# Changing a nanobody against a bacterial glutaredoxin domain

The surface this nanobody covers spans strands and neighbouring helices, where hydrophobic side chains lie among charged ones and exposed backbone. It belongs to a glutaredoxin domain-containing protein from Gammaproteobacteria. However plausible they look, the structures and binding effects here are computed, not measured.

Target sequence: MSDITIYSRTPCGYCSLAKRLLKDRGLAFHEVDLTTQSNIERELVTRTGQRTVPQIFIGDRFIGGYTELALLIRDGRLTSMLAG

Starting nanobody: QVQLQESGGGLVQAGDSLRLSCAASGRTSSINRIGWFRQAPGKEREFVAGINVFFDVPHYADFVKGRFTISRDNVKNTVYLQMNSLKPEDTAVYYCAAWEIRLIGGVISAIDYWGQGTQVTVSS

The predicted pose of the binder on its target:
């Protein structure tokens, strides 16, 4: 079973929505809060090319942000990615 | 290791179309984006189009203006760039590129893979 990691800030509406989507499904996740961690945020943005939060990994794989997570859920693909 | 092989380049007239192909092989399961860059003589390499492999959602540079379409065939592990209404300004070497972004032990790894390039020449 793959772990889920969310890079987030506070405040962030989409970060809250992403966490709620996972919690509603009984899925645990590890949160990395970037609010006071500018070095980590800079590296994240450099490596992924995405400047916005949330940024979400399933296992070692970068998924994207809230929109991408919601699409995986809508398309019924999240379960297979977690199993994978 | 991921290997990318471009094909489909050539010499055409302004207004013509070409379709570029990029075949991906090797350990492709960790690739999250694949796309195209181009480099004209004396210029920096610039983004053309890319596609997210999980959702097949395309993204385009502004200069494309609807003239190019990126698509993917999951079965063949191949990405296409359909280039229509070609202009002399589109003359460049076109490179296929893929990005592997992984989170391993709390560390984010980003690896770029590049093809050899295919020449596109558009004469007036």
């Amino acid at each position: 079973m793959s772990d889920i990691t969310i890079y987030s800030r506070t405040p962030c509406g989409y970060c809250s929505l992403a966490k709620r989507l996972l919690k509603d499904r009984g899925l645990a996740f590890h949160e990395v809060d970037l609010t006071t961690q500018s070095n980590i945020e800079r590296e994240l943005v450099t490596r992924t090319g995405q400047r916005t939060v949330p940024q979400i990994f399933i296992g070692d794989r970068f998924i994207g942000g809230y929109t991408e997570l919601a699409l995986l859920i809508r398309d019924g693909r999240l379960t297979s990615m977690l199993a994978g | 290791q991921v290997q990318l092989q471009e094909s489909g380049g050539g010499l055409v007239q302004a207004g013509d179309s070409l379709r570029l192909s990029c075949a991906a092989s090797g350990r492709t399961s960790s690739i999250n984006r694949i796309g195209w860059f181009r480099q004209a003589p004396g210029k920096e390499r610039e983004f053309v189009a890319g596609i997210n492999v999980f959702f097949d959602v395309p993204h385009y540079a502004d200069f494309v203006k609807g003239r190019f379409t990126i698509s993917r065939d999951n079965v063949k592990n191949t990405v296409y760039l359909q280039m229509n209404s070609l202009k002399p300004e589109d003359t460049a070497v076109y490179y296929c590129a893929a990005w592997e972004i992984r989170l391993i032990g709390g560390v984010i790894s980003a690896i770029d893979y590049w093809g050899q390039g295919t020449q596109v020449t558009v004469s007036s």

At the start, two of the nanobody's binding loops make the contacts. In CDR2, F54 lies against target I63 and M81, and F55 against target E68, L71 and L72. In CDR3, I101, L103 and I108 gather around target F57, while R102 pairs with target D60 and A110 rests on target R47. Each design modifies the current lead, initially this starting sequence.

1. What happens with F55N+I101V, in CDR2 and CDR3? Predicted affinity holds about level, and the starting sequence stays. N55 gives up target L72 but hydrogen bonds to E68, while V101 keeps target T48, F57 and F62 and adds a backbone hydrogen bond with F62. CDR1 gains contacts and binder I108 loses target F57, so gains and losses may cancel.

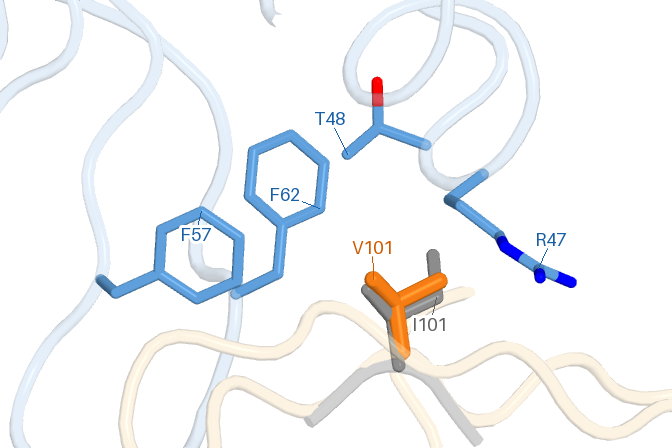
I101V beside target R47, T48, F57 and F62, with the old side chain gray, the new one orange and target residues blue. Throughout, dashed lines are the polar contacts of just the one model drawn; only those that persist from model to model count as bonds in the text.

2. How does W99R in CDR3 fare? It is a better predicted binder and becomes the current lead. The tryptophan had no steady contact, whereas arginine brushes the target from T46 to G49. A flexible hydrogen bond donor may suit the backbone there, though such light contacts explain little by themselves.

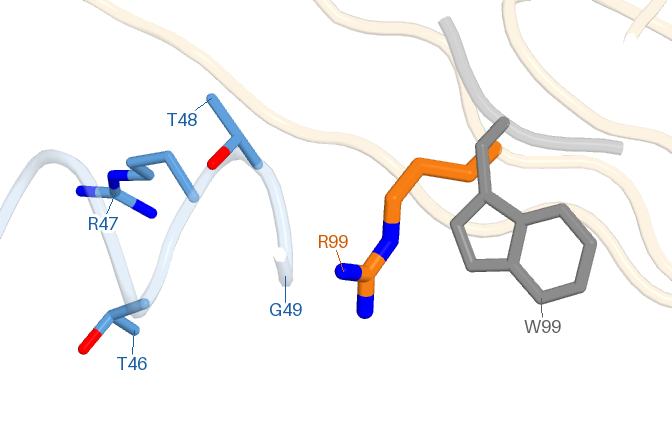
W99R near target T46, R47, T48 and G49.

3. What does L103S do in CDR3? Predicted affinity falls sharply. Leucine sat against target T5, F57 and D60, with a backbone hydrogen bond to D60. The variant cannot be placed reliably, but serine is probably too small and polar to cover that patch of strand.

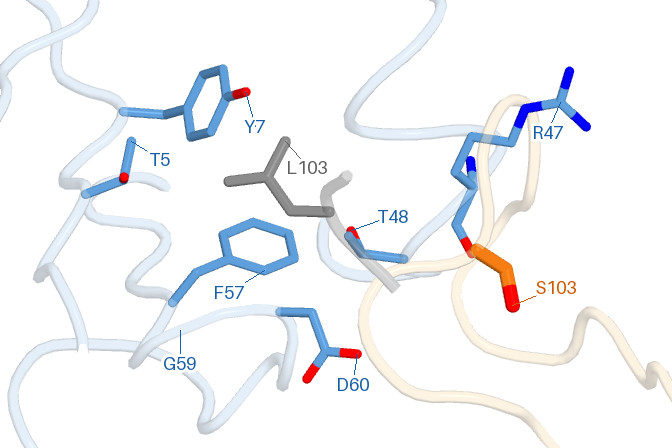
L103S laid onto the earlier design's pose, near target T5, F57 and D60.

4. What about the CDR2 change F55N alone? The modelled interaction gets weaker. Asparagine still reaches target E68, L71 and L72 and hydrogen bonds to the E68 backbone, but probably matches the leucines less well than an aromatic ring. Other contacts form nearby, yet binder R72 also approaches target R77, a possible source of repulsion.

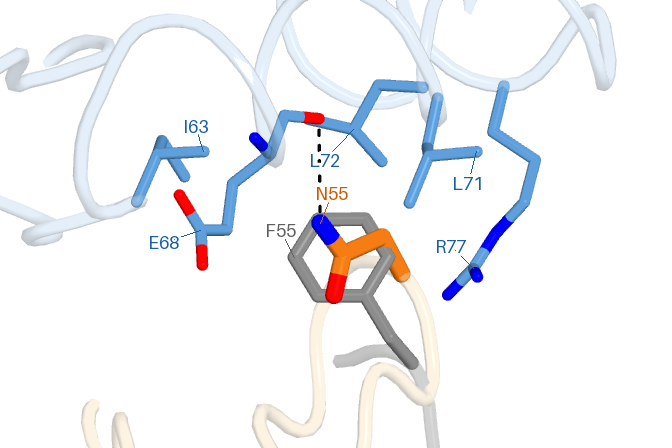
F55N beside target E68, L71 and L72.

5. Where does A110Q in CDR3 take the design? By the model, it is much less likely to bind. Alanine fitted against target R47, while glutamine only grazes T46 and R47, and binder I108 loses a backbone hydrogen bond to R47. The longer side chain may push this part of the loop away.

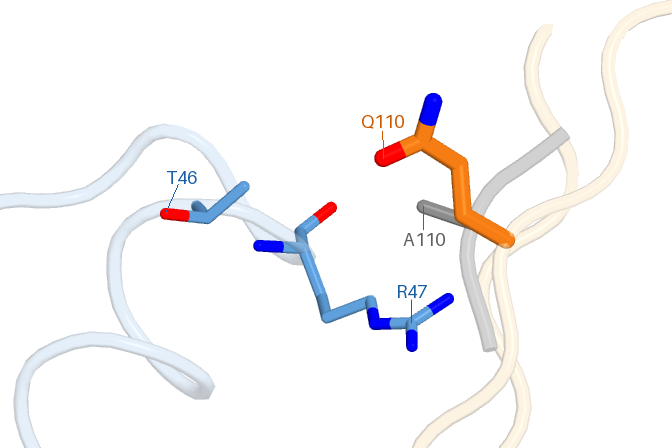
A110Q with target T46 and R47.

6. Does R102K in CDR3 make a difference? Predicted affinity hardly moves, and the lead keeps arginine. The salt bridge to target D60 gives way to simple contact with the same residue. Lysine preserves a long, positive side chain beside that acid, which may be enough.

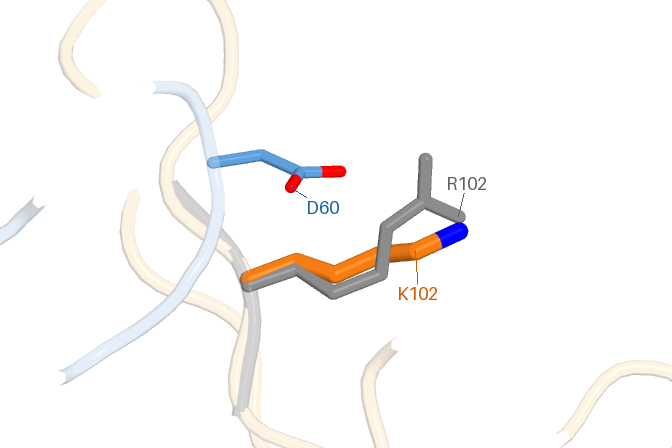
R102K next to target D60.

7. What comes of F55K+I101Y, across CDR2 and CDR3? This is a far poorer predicted binder, with no dependable placement. F55 had covered target E68, L71 and L72, and I101 had met target T48, F57 and F62. Charge beside the leucines or crowding by tyrosine could be responsible, but the pair cannot separate these causes.

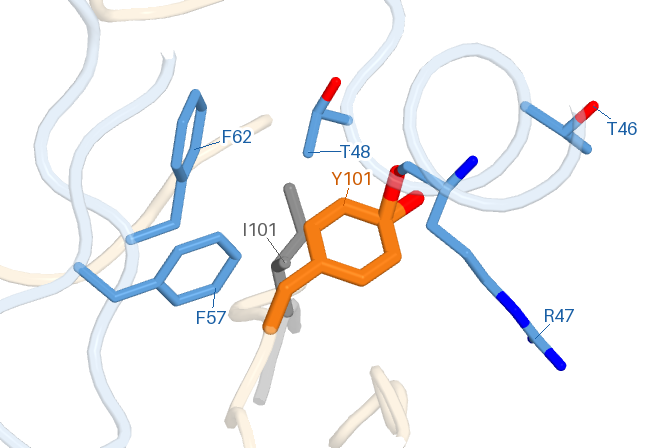
I101Y among target T48, F57 and F62.

8. How does CDR1 respond to R33H? The modelled interaction is essentially unchanged, and the change is not kept. Arginine only skimmed target T48 and histidine finds no steady partner, so there seems little to lose.

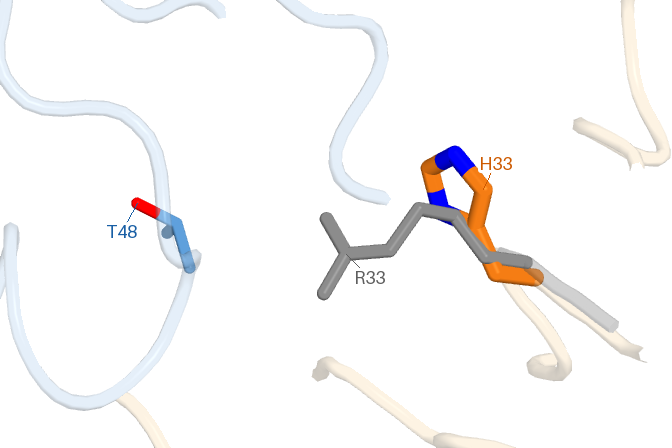
R33H near target T48.

9. What follows from S109P in CDR3? Predicted affinity falls. Serine's faint contact with target R47 disappears, and binder I101 parts from target F57. Proline restricts the backbone, so it may reshape the loop enough to disturb a contact several residues away.

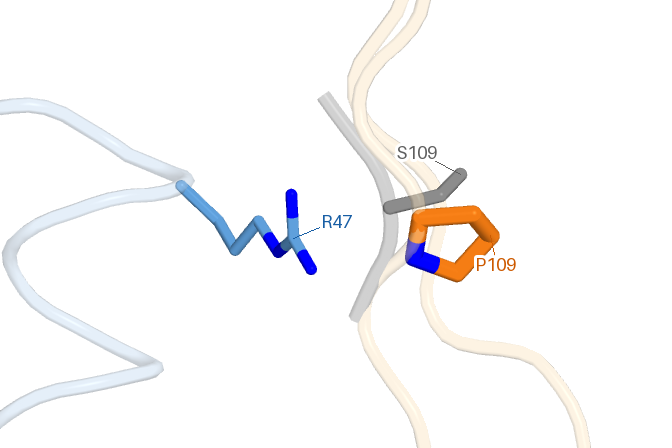
S109P beside target R47.

10. How does the CDR3 pair L103T+A110Y perform? The modelled interaction gets much weaker, and the binding position becomes uncertain. Threonine offers less hydrophobic surface than the leucine that met target T5, F57 and D60, while tyrosine adds bulk where alanine met target R47. Both echo earlier single changes, and either could account for the loss.

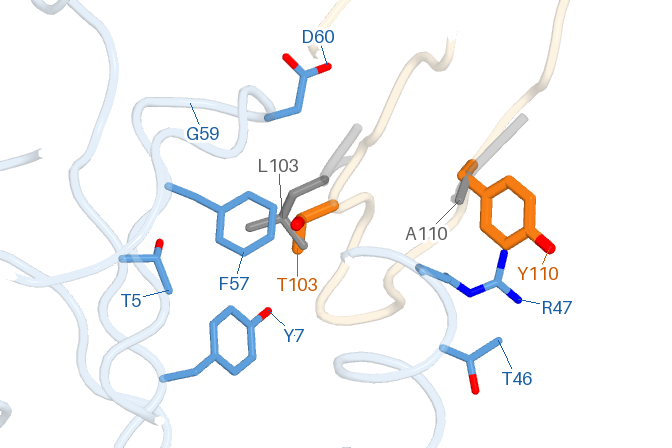
L103T+A110Y with target T5, R47, F57 and D60.

11. And I108M+S109A, also in CDR3? The model finds this design far less likely to bind and cannot settle on its position. I108 had nestled among target Y7, L44, R47 and F57, whereas S109 only brushed R47. Losing isoleucine's branched shape is a plausible cause, though neither change is tested alone.

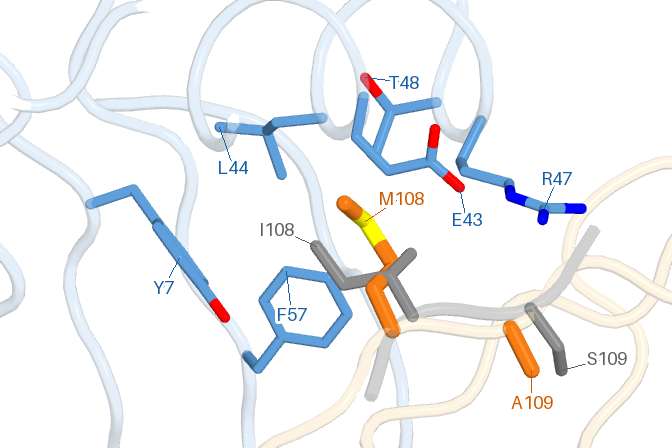
I108M+S109A near target Y7, L44, R47 and F57.

12. What is the effect of F54M+V57T in CDR2? Predicted affinity rises, and both changes join W99R in the current lead. M54 keeps target I63 and M81 and the backbone hydrogen bond to target R77, shedding the contact with R61. Binder position 57 has no steady contact before or after. Flexible methionine might fit more easily, or threonine might suit an exposed site, but the contacts do not explain the gain.

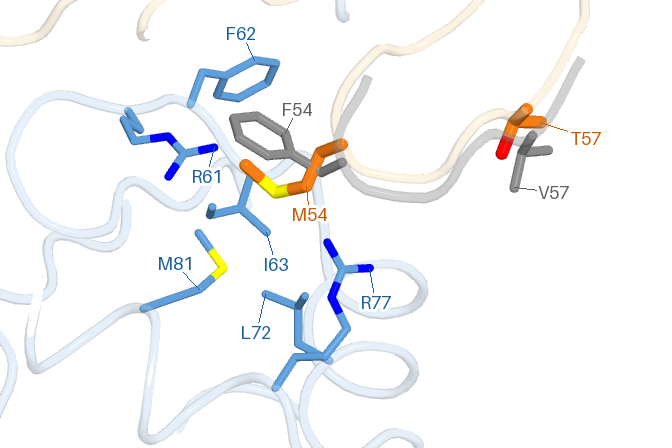
F54M+V57T with target R61, I63, R77 and M81.

13. How does L103S behave in this new background? Again it makes a much poorer predicted binder that cannot be placed with confidence. Leucine had the same contacts with target T5, F57 and D60, so the altered CDR2 apparently does not reduce the need for them.

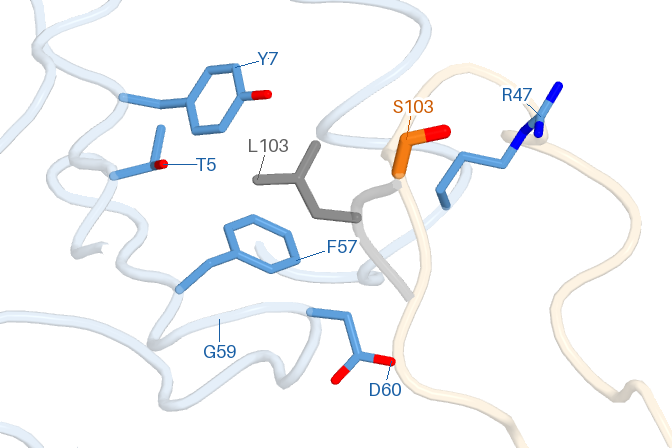
L103S laid onto the earlier design's pose, beside target T5, Y7, F57 and D60.

14. What does N32V+R102N bring to CDR1 and CDR3? Predicted affinity drops steeply. V32 touches target F62 but cannot make asparagine's hydrogen bond to its backbone. The short, neutral N102 loses the salt bridge and scarcely reaches target D60 or F57. Either lost polar interaction may matter, and binder M54 gaining target R61 does not compensate.

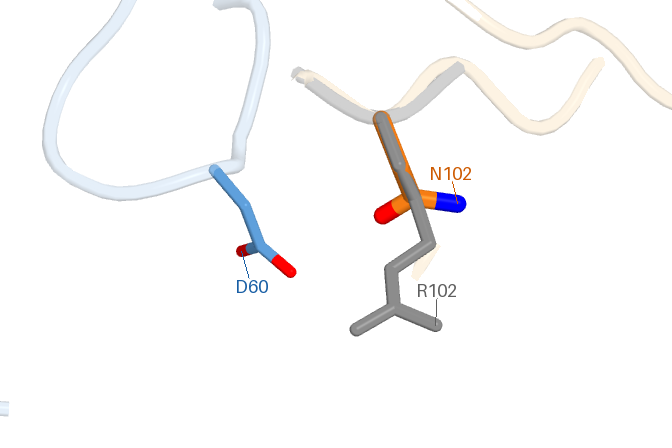
R102N beside target D60.

15. How does R33I+A110S, in the same loops, compare? By the model it is about as likely to bind, so the lead stands. R33, which in this lead hydrogen bonds to the backbone of target T48, becomes an isoleucine with only glancing contacts. S110 stays against target R47, suggesting that a small residue fits. Elsewhere, new contacts around target F62 and I63 may offset those lost by binder M54 and I108.

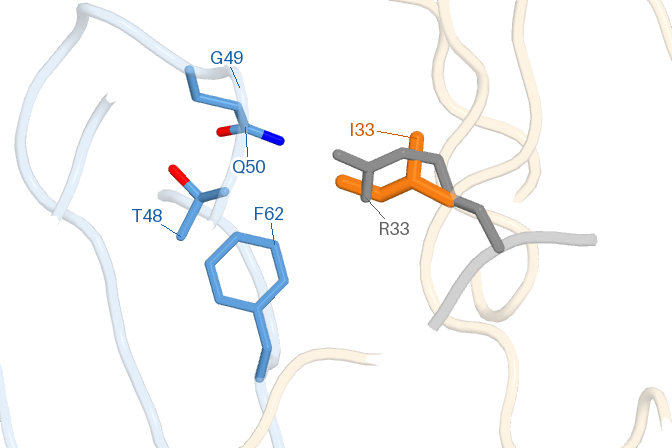
R33I near target T48, G49, Q50 and F62.

16. What does I101F do in CDR3? The modelled interaction becomes far weaker, leaving no trustworthy placement. Isoleucine fitted among target T48, F57 and F62. Phenylalanine is hydrophobic too, so size or shape is the likely problem, consistent with the paired designs carrying valine and tyrosine here.

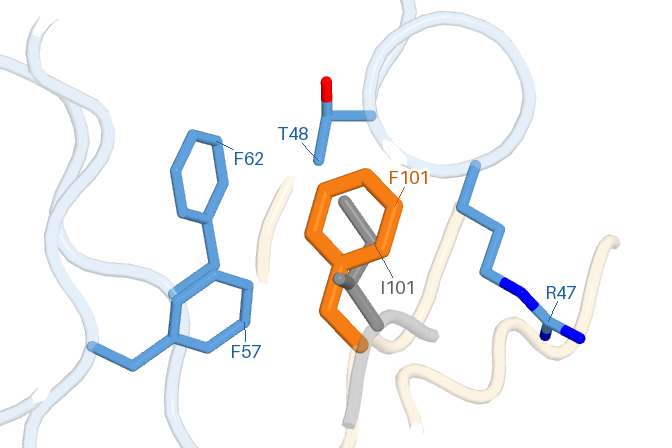
I101F among target R47, T48, F57 and F62.

17. What about G106E in CDR3? It yields a much poorer predicted binder whose position is unresolved. Glycine made only slight contact with target Y7, so lost contacts hardly explain this. The loop may need glycine's backbone freedom, or lack room for a charged side chain.

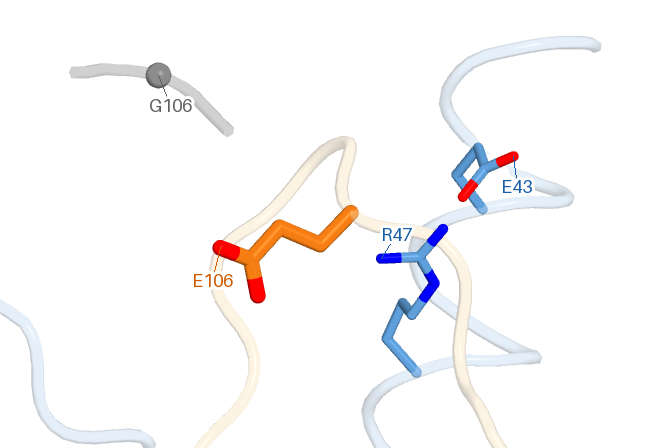
G106E laid onto the earlier design's pose, near target E43 and R47.

The best overall is design 12, carrying F54M+V57T+W99R, a far better predicted binder than the start. In its confidently modelled interface, R99 hydrogen bonds to the backbone of target R47, which may help explain the earlier gain.

Final nanobody: QVQLQESGGGLVQAGDSLRLSCAASGRTSSINRIGWFRQAPGKEREFVAGINVMFDTPHYADFVKGRFTISRDNVKNTVYLQMNSLKPEDTAVYYCAAREIRLIGGVISAIDYWGQGTQVTVSS

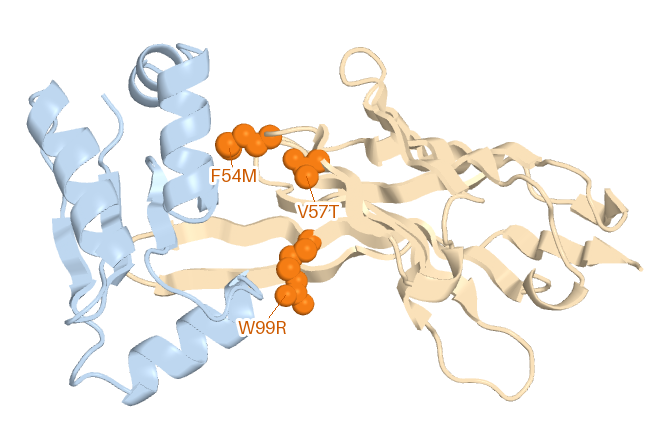
The final complex, with the target pale blue, the binder pale orange and side chains that differ from the start as orange spheres.

The predictions favor a binder that surrounds target F57 with aliphatic side chains, here I101, L103 and I108, backed by main-chain hydrogen bonds to target D60 and R47. They also favor a hydrophobic CDR2, with F55 against target L71 and L72, and M54 (tested only alongside T57) against target I63 and M81.

Around that core, they favor a positive residue at binder position 102 facing target D60, arginine at 99 near the target backbone, and a small residue at 110 against target R47. Binder N32 may contribute through its hydrogen bond, while position 33 is tolerant. In the binder, the predictions argue against aromatic rings at 101, small polar residues at 103, bulk at 110, and changes likely to reshape CDR3, such as glutamate at 106 or proline at 109.